# Interface mutations in a minibinder against a Bacteroides SiaC family protein

The starting design is a 79-residue, four-helix minibinder modelled against a mostly helical surface of a SiaC family regulatory phosphoprotein domain-containing protein from unclassified Bacteroides. All structures and binding effects here are predictions, and experiments could show otherwise.

Target sequence: MEILQIPEKNHTPRILLDPGAGIFEFEGISLPEDLFAFYMPVLEWLDAYLAAIRKVENQFSFPAPKVSFKMTYYNSGSVRMLIFILQKLRMIADIQTDTVIDWYYEEEDLHILENGKDLAELTGVTFQFKVLKD

Starting design: DEEREEAERQRDALVRLFRRMHERGQMSDEEYREFQRALREGRIVPYPFDDNTIAFLKSNGIFLTESEAEYLEEWAARR

In silico complex, binder last:
């Protein structure tokens, strides 16, 4: 599988999906002008990854990913896309049981922590909640 | 009944999430009204994704507004 890299832009997050390194990163602000044009490649990539790890011949091809969410601001449409992303990550974690999913928040922005708690309840993921240190 | 209770917990989490986002200006009044209507009507709005994705969303009780569903259908038609 190829690496998916989307650079940070004005109002769209940086996304890295590196299956060989086992590193999935989602970082920044999400207010895309065309929500589905931005996120559909991400969802399609994750579906292809799920298909790949379900095949017996691929069981050693990919390390369990370390996933991080460092999202600082997002609208309702982006949250709906995050819900879909997290549901695919839950399915990945059910197969690759060493998967770790970190949800980062700042101490002054506890609403982000609360959003992560509700997203975990919605999707069935288990987050490790981590404070951003700067 | 465990499934019903889980669906209720998930719905409550979605309500908390969108209320918090709406109060913080991260969701428009129109979007929030659409969500509230969908919630009252018990409506599941399917995405134009493949059948497996749609079945997954329905089995997890995730609500979509009519606007989101229409957008996805238009996007899928462009592909």
């Amino acid at each position: 599988m190829e690496i998916l890299q989307i650079p940070e832009k004005n109002h769209t997050p940086r996304i890295l999906l590196d299956p060989g390194a086992g590193i999935f990163e989602f970082e920044g602000i999400s207010l895309p002008e065309d929500l589905f044009a931005f996120y559909m490649p991400v969802l399609e990539w994750l579906d292809a990854y799920l298909a790949a790890i379900r095949k017996v011949e691929n069981q050693f091809s990919f390390p369990a990913p370390k996933v991080s969410f460092k999202m600082t601001y997002y609208n309702s449409g982006s949250v709906r896309m995050l819900i879909f992303i997290l549901q695919k990550l839950r399915m990945i974690a059910d197969i690759q049981t060493d998967t770790v999913i970190d949800w980062y928040y700042e101490e002054e922005d506890l609403h982000i922590l609360e959003n992560g708690k509700d997203l975990a309840e919605l999707t069935g993921v288990t987050f490790q909640f981590k404070v951003l240190k700067d | 009944d465990e499934e019903r209770e889980e669906a209720e917990r998930q719905r409550d989490a979605l309500v908390r999430l969108f209320r918090r986002m709406h109060e913080r200006g991260q969701m428009s009044d129109e979007e929030y009204r659409e969500f509230q209507r969908a919630l009252r009507e018990g409506r599941i709005v399917p995405y134009p994704f493949d059948d497996n994705t749609i079945a997954f969303l329905k089995s997890n009780g995730i609500f979509l507004t009519e606007s989101e569903a229409e957008y996805l259908e238009e996007w899928a038609a462009r592909r």

Residues belong to the binder unless labelled as the target's. Helix 1 lays L14, L17 and L21's starting counterpart, M21, along target L122, L119 and V79, while R16 and R20 pair with target D118. Further along, F49, L57 and L64 gather around target F84, and helix 4 covers target F36 and M40.

Each mutant is built on and compared with the reference, the best design so far, initially the starting design.

## L17K, F56Y and E68T

The L17K/F56Y/E68T variant is predicted to bind far less tightly than the reference. Originally, L17 rests against target V79, N115 and L119, F56 grazes target Q87, and E68 pairs with target R80. The mutant cannot be placed reliably. Burying a lysine is a plausible cause, though it is not tested alone.

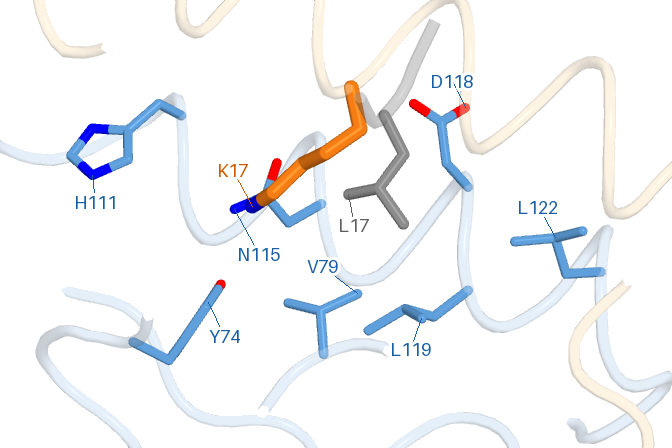
L17K overlaid on the earlier pose, with the old side chain gray, the new one orange, and target residues including V79, N115 and L119 blue. In every panel, a dashed line is a polar contact in that particular model; the text follows the consensus of the predictions, so the two can differ.

## I62M and F63L

With I62M and F63L installed, the binder is expected to prove equivalent. Position 62 trades target I83 for F84, and position 63 loses its backbone hydrogen bond to target R80, suggesting that these loop contacts are adjustable.

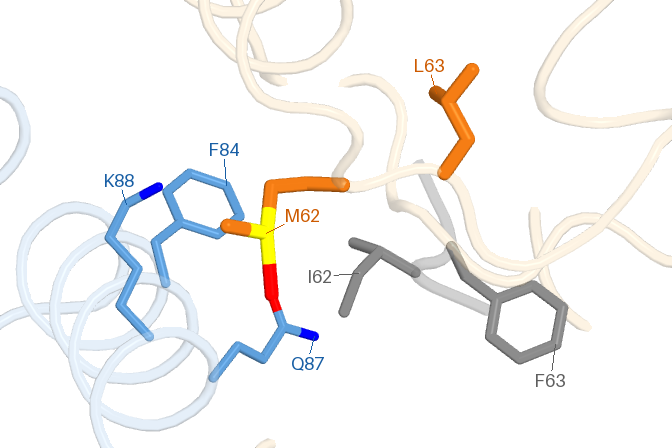
I62M and F63L in the new pose, near target F84, Q87 and K88.

## L64E and E68Y

With L64E and E68Y present, the predicted hold on the target stays about the same. Both positions leave target R80, position 64 also leaves target F84, and the pose shifts, costing helix 4 packing on target F36 and M40. The contacts do not explain this tolerance.

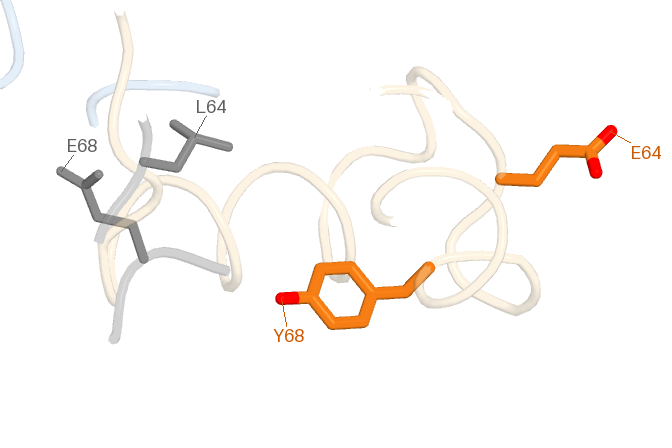
L64E and E68Y, with the old binder overlaid on the new pose.

## M21F, F49A and L57F

The M21F/F49A/L57F variant is predicted to bind about as well as the reference. F21 keeps methionine's partners. A49 gives up target M40, L43 and F84, but the larger F57 reaches all three, so one ring may substitute for the other.

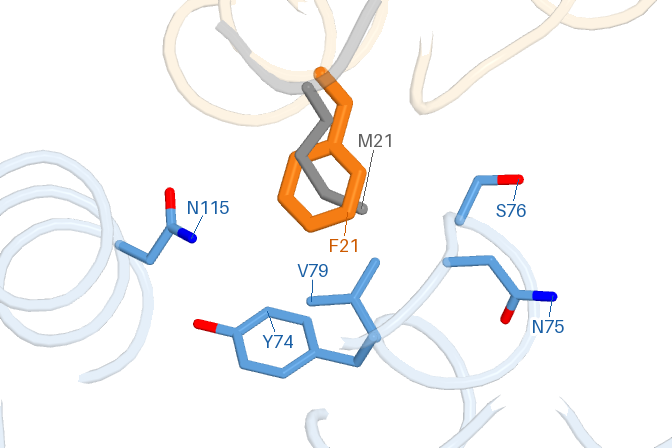
M21F beside target Y74, N75, S76 and V79.

## L14K, R24S and L64W

With L14K, R24S and L64W installed, the binder is expected to prove inferior. K14 still meets target L122, but brings charge to a nonpolar contact. The short S24 loses the hydrogen bond to target H111, and W64 keeps target R80 but loses F84. Any of these could contribute.

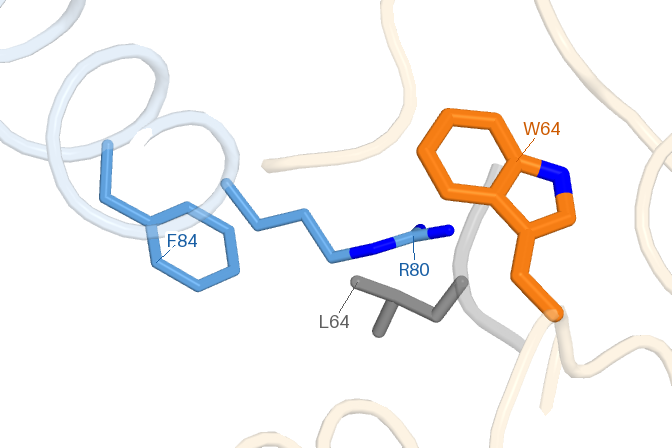
L64W beside target R80 and F84.

## M21L and F49P

With M21L and F49P present, the binder's hold is predicted to tighten. L21 retains target Y74, S76 and V79, dropping N75. P49 relinquishes the phenylalanine's packing, while nearby T53 gains hydrogen bonds to target D47. Proline may favor a loop shape that positions T53, although neither mutation is isolated. Both carry forward into the new reference.

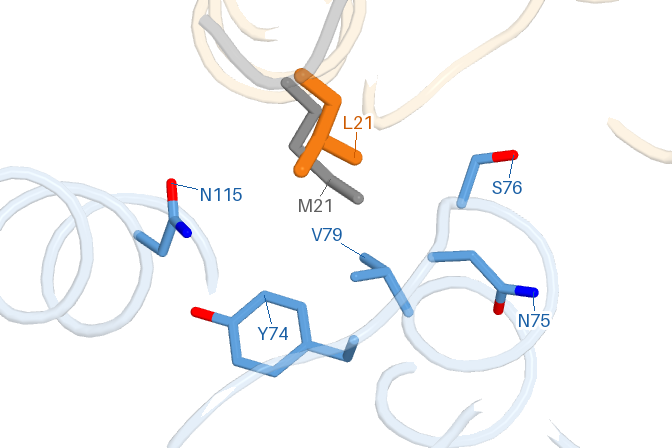
M21L beside target Y74, S76 and V79.

## L21Y and E31Y

The L21Y/E31Y variant is predicted to bind less tightly than this reference. Y21 hydrogen-bonds to the backbone of target Y74, while Q26 loses its bonds to target Y74 and S76. Y31 still touches target R80, but without glutamate's salt bridge or its bond to target S76. Since F21 appears tolerated, the hydroxyl of Y21 may compete with Q26.

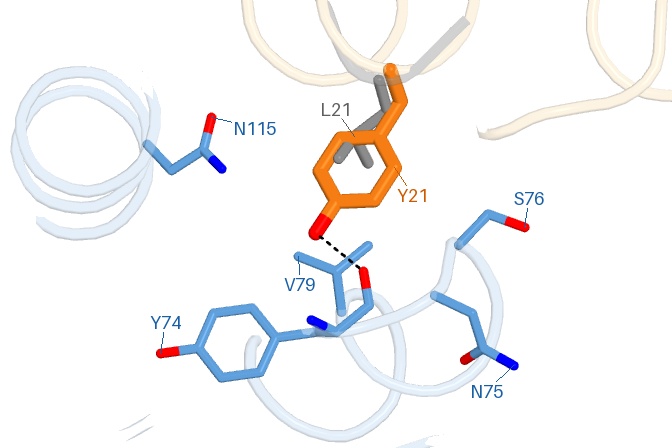
L21Y beside target Y74, N75 and S76.

## T53A and E68L

With T53A and E68L installed, the modelled binder is equivalent to the reference. A53 loses threonine's contacts with target M40, L43 and D47, and L68 gives up the salt bridge while still touching target R80. The pose shifts and both L68 and L72 reach target F84, perhaps compensating.

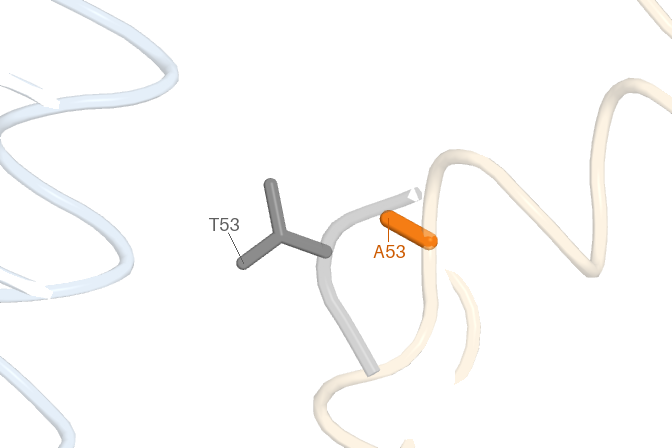
T53A, with the old binder overlaid on the new pose.

## L14R and R20I

With L14R and R20I present, the predicted hold loosens greatly. In the reference, L14 covers target L122, and R20 bonds to target N115 and D118 while lying against H111 and E114. No dependable pose emerges for the mutant. Isoleucine cannot supply those polar bonds, and a charge at position 14 may add to the damage.

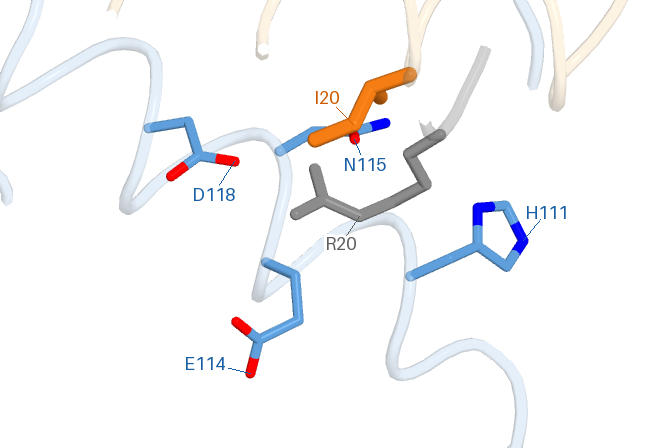
R20I overlaid on the earlier pose, near target H111, E114, N115 and D118.

## N52S and Y71Q

The N52S/Y71Q variant is expected to match the reference in binding. N52 only brushes target D47, so serine has little to lose. Q71 drops the hydrogen bond to target D34 but stays against F36, suggesting that bond is dispensable.

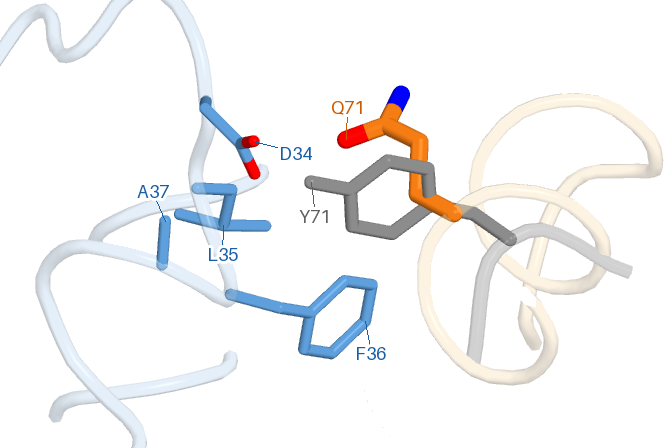
Y71Q beside target D34, F36 and A37.

## E68Q and W75K

With E68Q and W75K installed, the binder is predicted to prove equivalent. Neutral Q68 keeps target F36 but loses R80, and K75 only skims target M40, where tryptophan was seated. Neither original side chain appears essential.

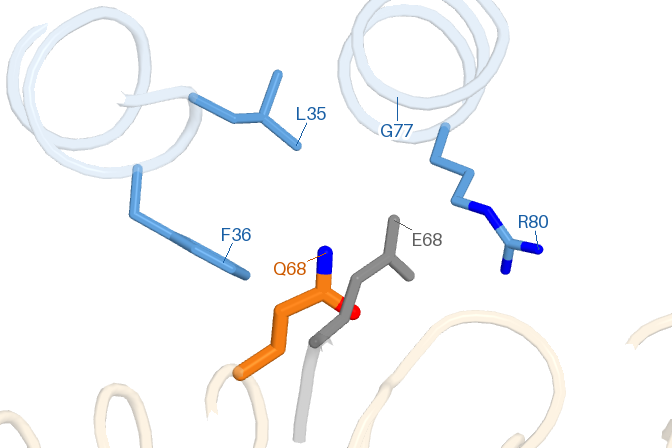
E68Q near target F36 and R80.

## T53Y, F56N and F63H

With T53Y, F56N and F63H present, the computed hold is about unchanged. Y53 moves from target M40, L43 and D47 to F84, which N56 vacates. H63 releases target R80 and I83, while Y47 picks up the latter. These exchanges may keep the nonpolar surface sufficiently covered.

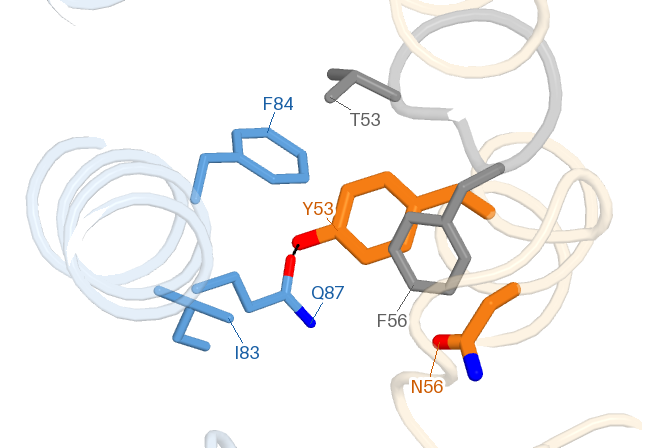
T53Y and F56N in the new pose, near target I83, F84 and Q87.

## R16T and E31D

The R16T/E31D variant is predicted to bind far less tightly than the reference. T16 loses the salt bridge to target D118. D31 keeps its charge but, one carbon shorter, scarcely reaches target S76 and no longer pairs with target R80. Q10 also loses its hydrogen bond to target L122. Reach may matter alongside charge, though the two mutations' effects cannot be separated.

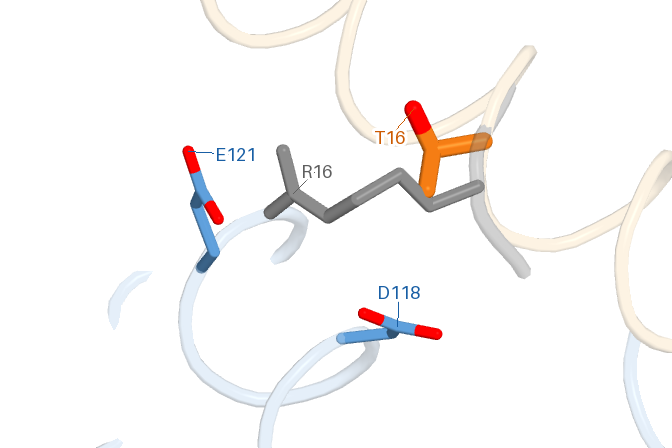
R16T near target D118 and E121.

## L17N and T53M

With L17N and T53M installed, the binder is expected to prove far inferior. It has no reliable pose, whereas the reference seats L17 on target V79 and L119 and bonds T53 to target D47. Other replacements of T53 are tolerated, and both polar replacements of L17 accompany large losses, making L17N the likelier cause.

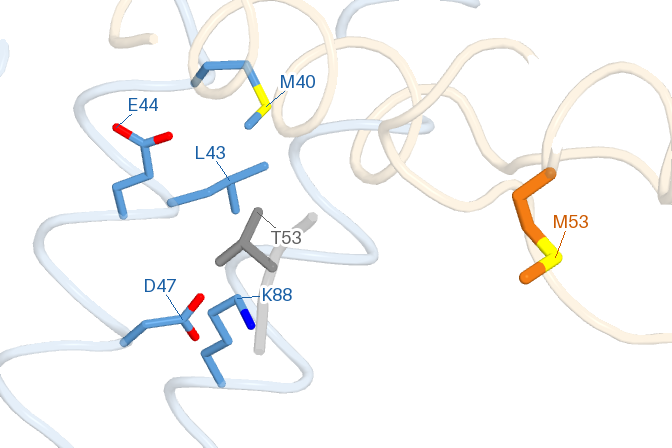
T53M overlaid on the earlier pose, near target M40, L43 and D47.

## D50F, Y71Q and L72F

With D50F, Y71Q and L72F present, the predicted hold tightens. D50 has no lasting partner, but F50 lies against target F84, Q87 and K88, and the backbones of F50 and D51 both hydrogen-bond to that lysine. F72 settles on target F36, which leucine only grazed, while Q71 keeps that contact but loses target D34. Y71Q appeared neutral earlier, so the added aromatic packing probably explains the gain. All three mutations enter the new reference.

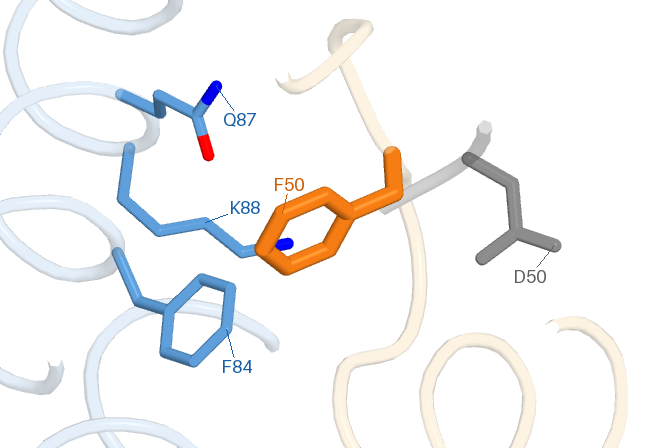
D50F beside target F84, Q87 and K88.

## D51R, Q71L and R79Y

The D51R/Q71L/R79Y variant is expected to bind less tightly than this reference. R51 replaces a salt bridge to target R54 with a close approach of two positive charges, and Y79 loses the salt bridge to target E44. L71 remains on target F36, so the charge changes are the likelier explanation.

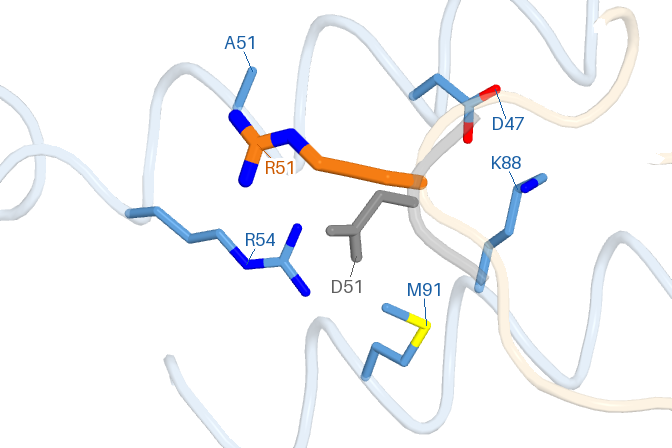
D51R near target D47, R54 and K88.

## R9S and L14V

With R9S and L14V installed, the binder is predicted to be equivalent. S9 exchanges a salt bridge with target E121 for a hydrogen bond. V14 still covers target L122, suggesting that a smaller nonpolar side chain suffices. Neither mutation is retained.

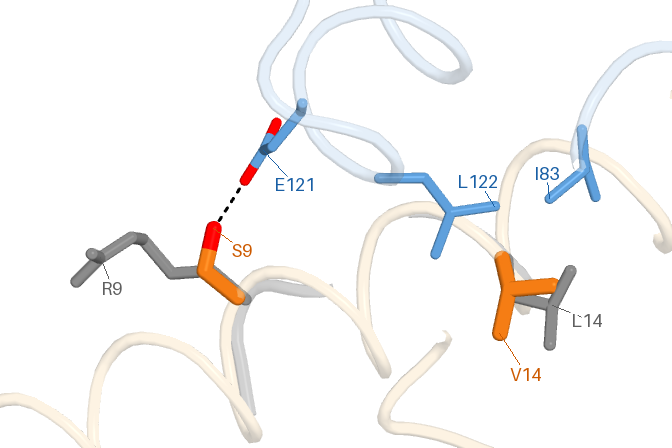
R9S and L14V near target I83, E121 and L122.

## The resulting design

The best design carries M21L, F49P, D50F, Y71Q and L72F, and is predicted to bind more tightly than the start.

Final sequence: DEEREEAERQRDALVRLFRRLHERGQMSDEEYREFQRALREGRIVPYPPFDNTIAFLKSNGIFLTESEAEQFEEWAARR

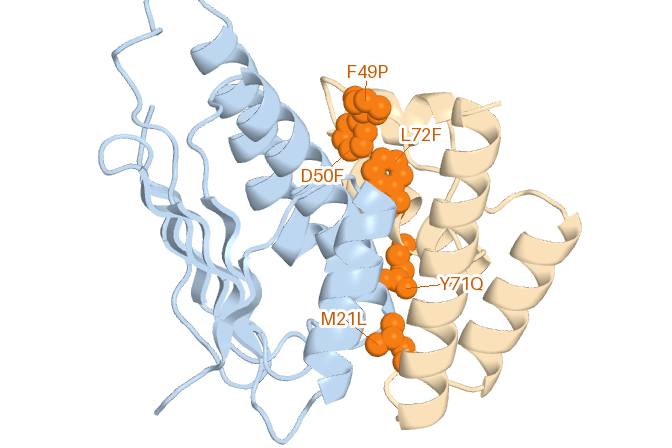
The final complex, with the target pale blue, the binder pale orange and side chains that differ from the start as orange spheres.

## What the predictions favor

Because every mutant combines mutations, these preferences are inferences. Helix 1 appears to anchor the interface, with nonpolar side chains against target V79, L119 and L122: leucine at 17, leucine or valine at 14, and leucine at 21, where methionine and phenylalanine also fit. Around them, the predictions favor R16 and R20 facing target D118, Q26 bonded to the target's Y74–S76 loop, and a glutamate at 31 long enough to reach target S76.

Gains accompany proline at 49 and aromatic rings at 50 and 72, against target F84 and F36 respectively. An acid at 51 and a base at 79 complement target R54 and E44, while positions 53, 62, 63 and 68 appear more permissive. The predictions disfavor polar side chains at 17, positive charge at 14 or 51, tyrosine at 21, and changes that shorten or neutralize the charged side chains at 16, 20 and 31.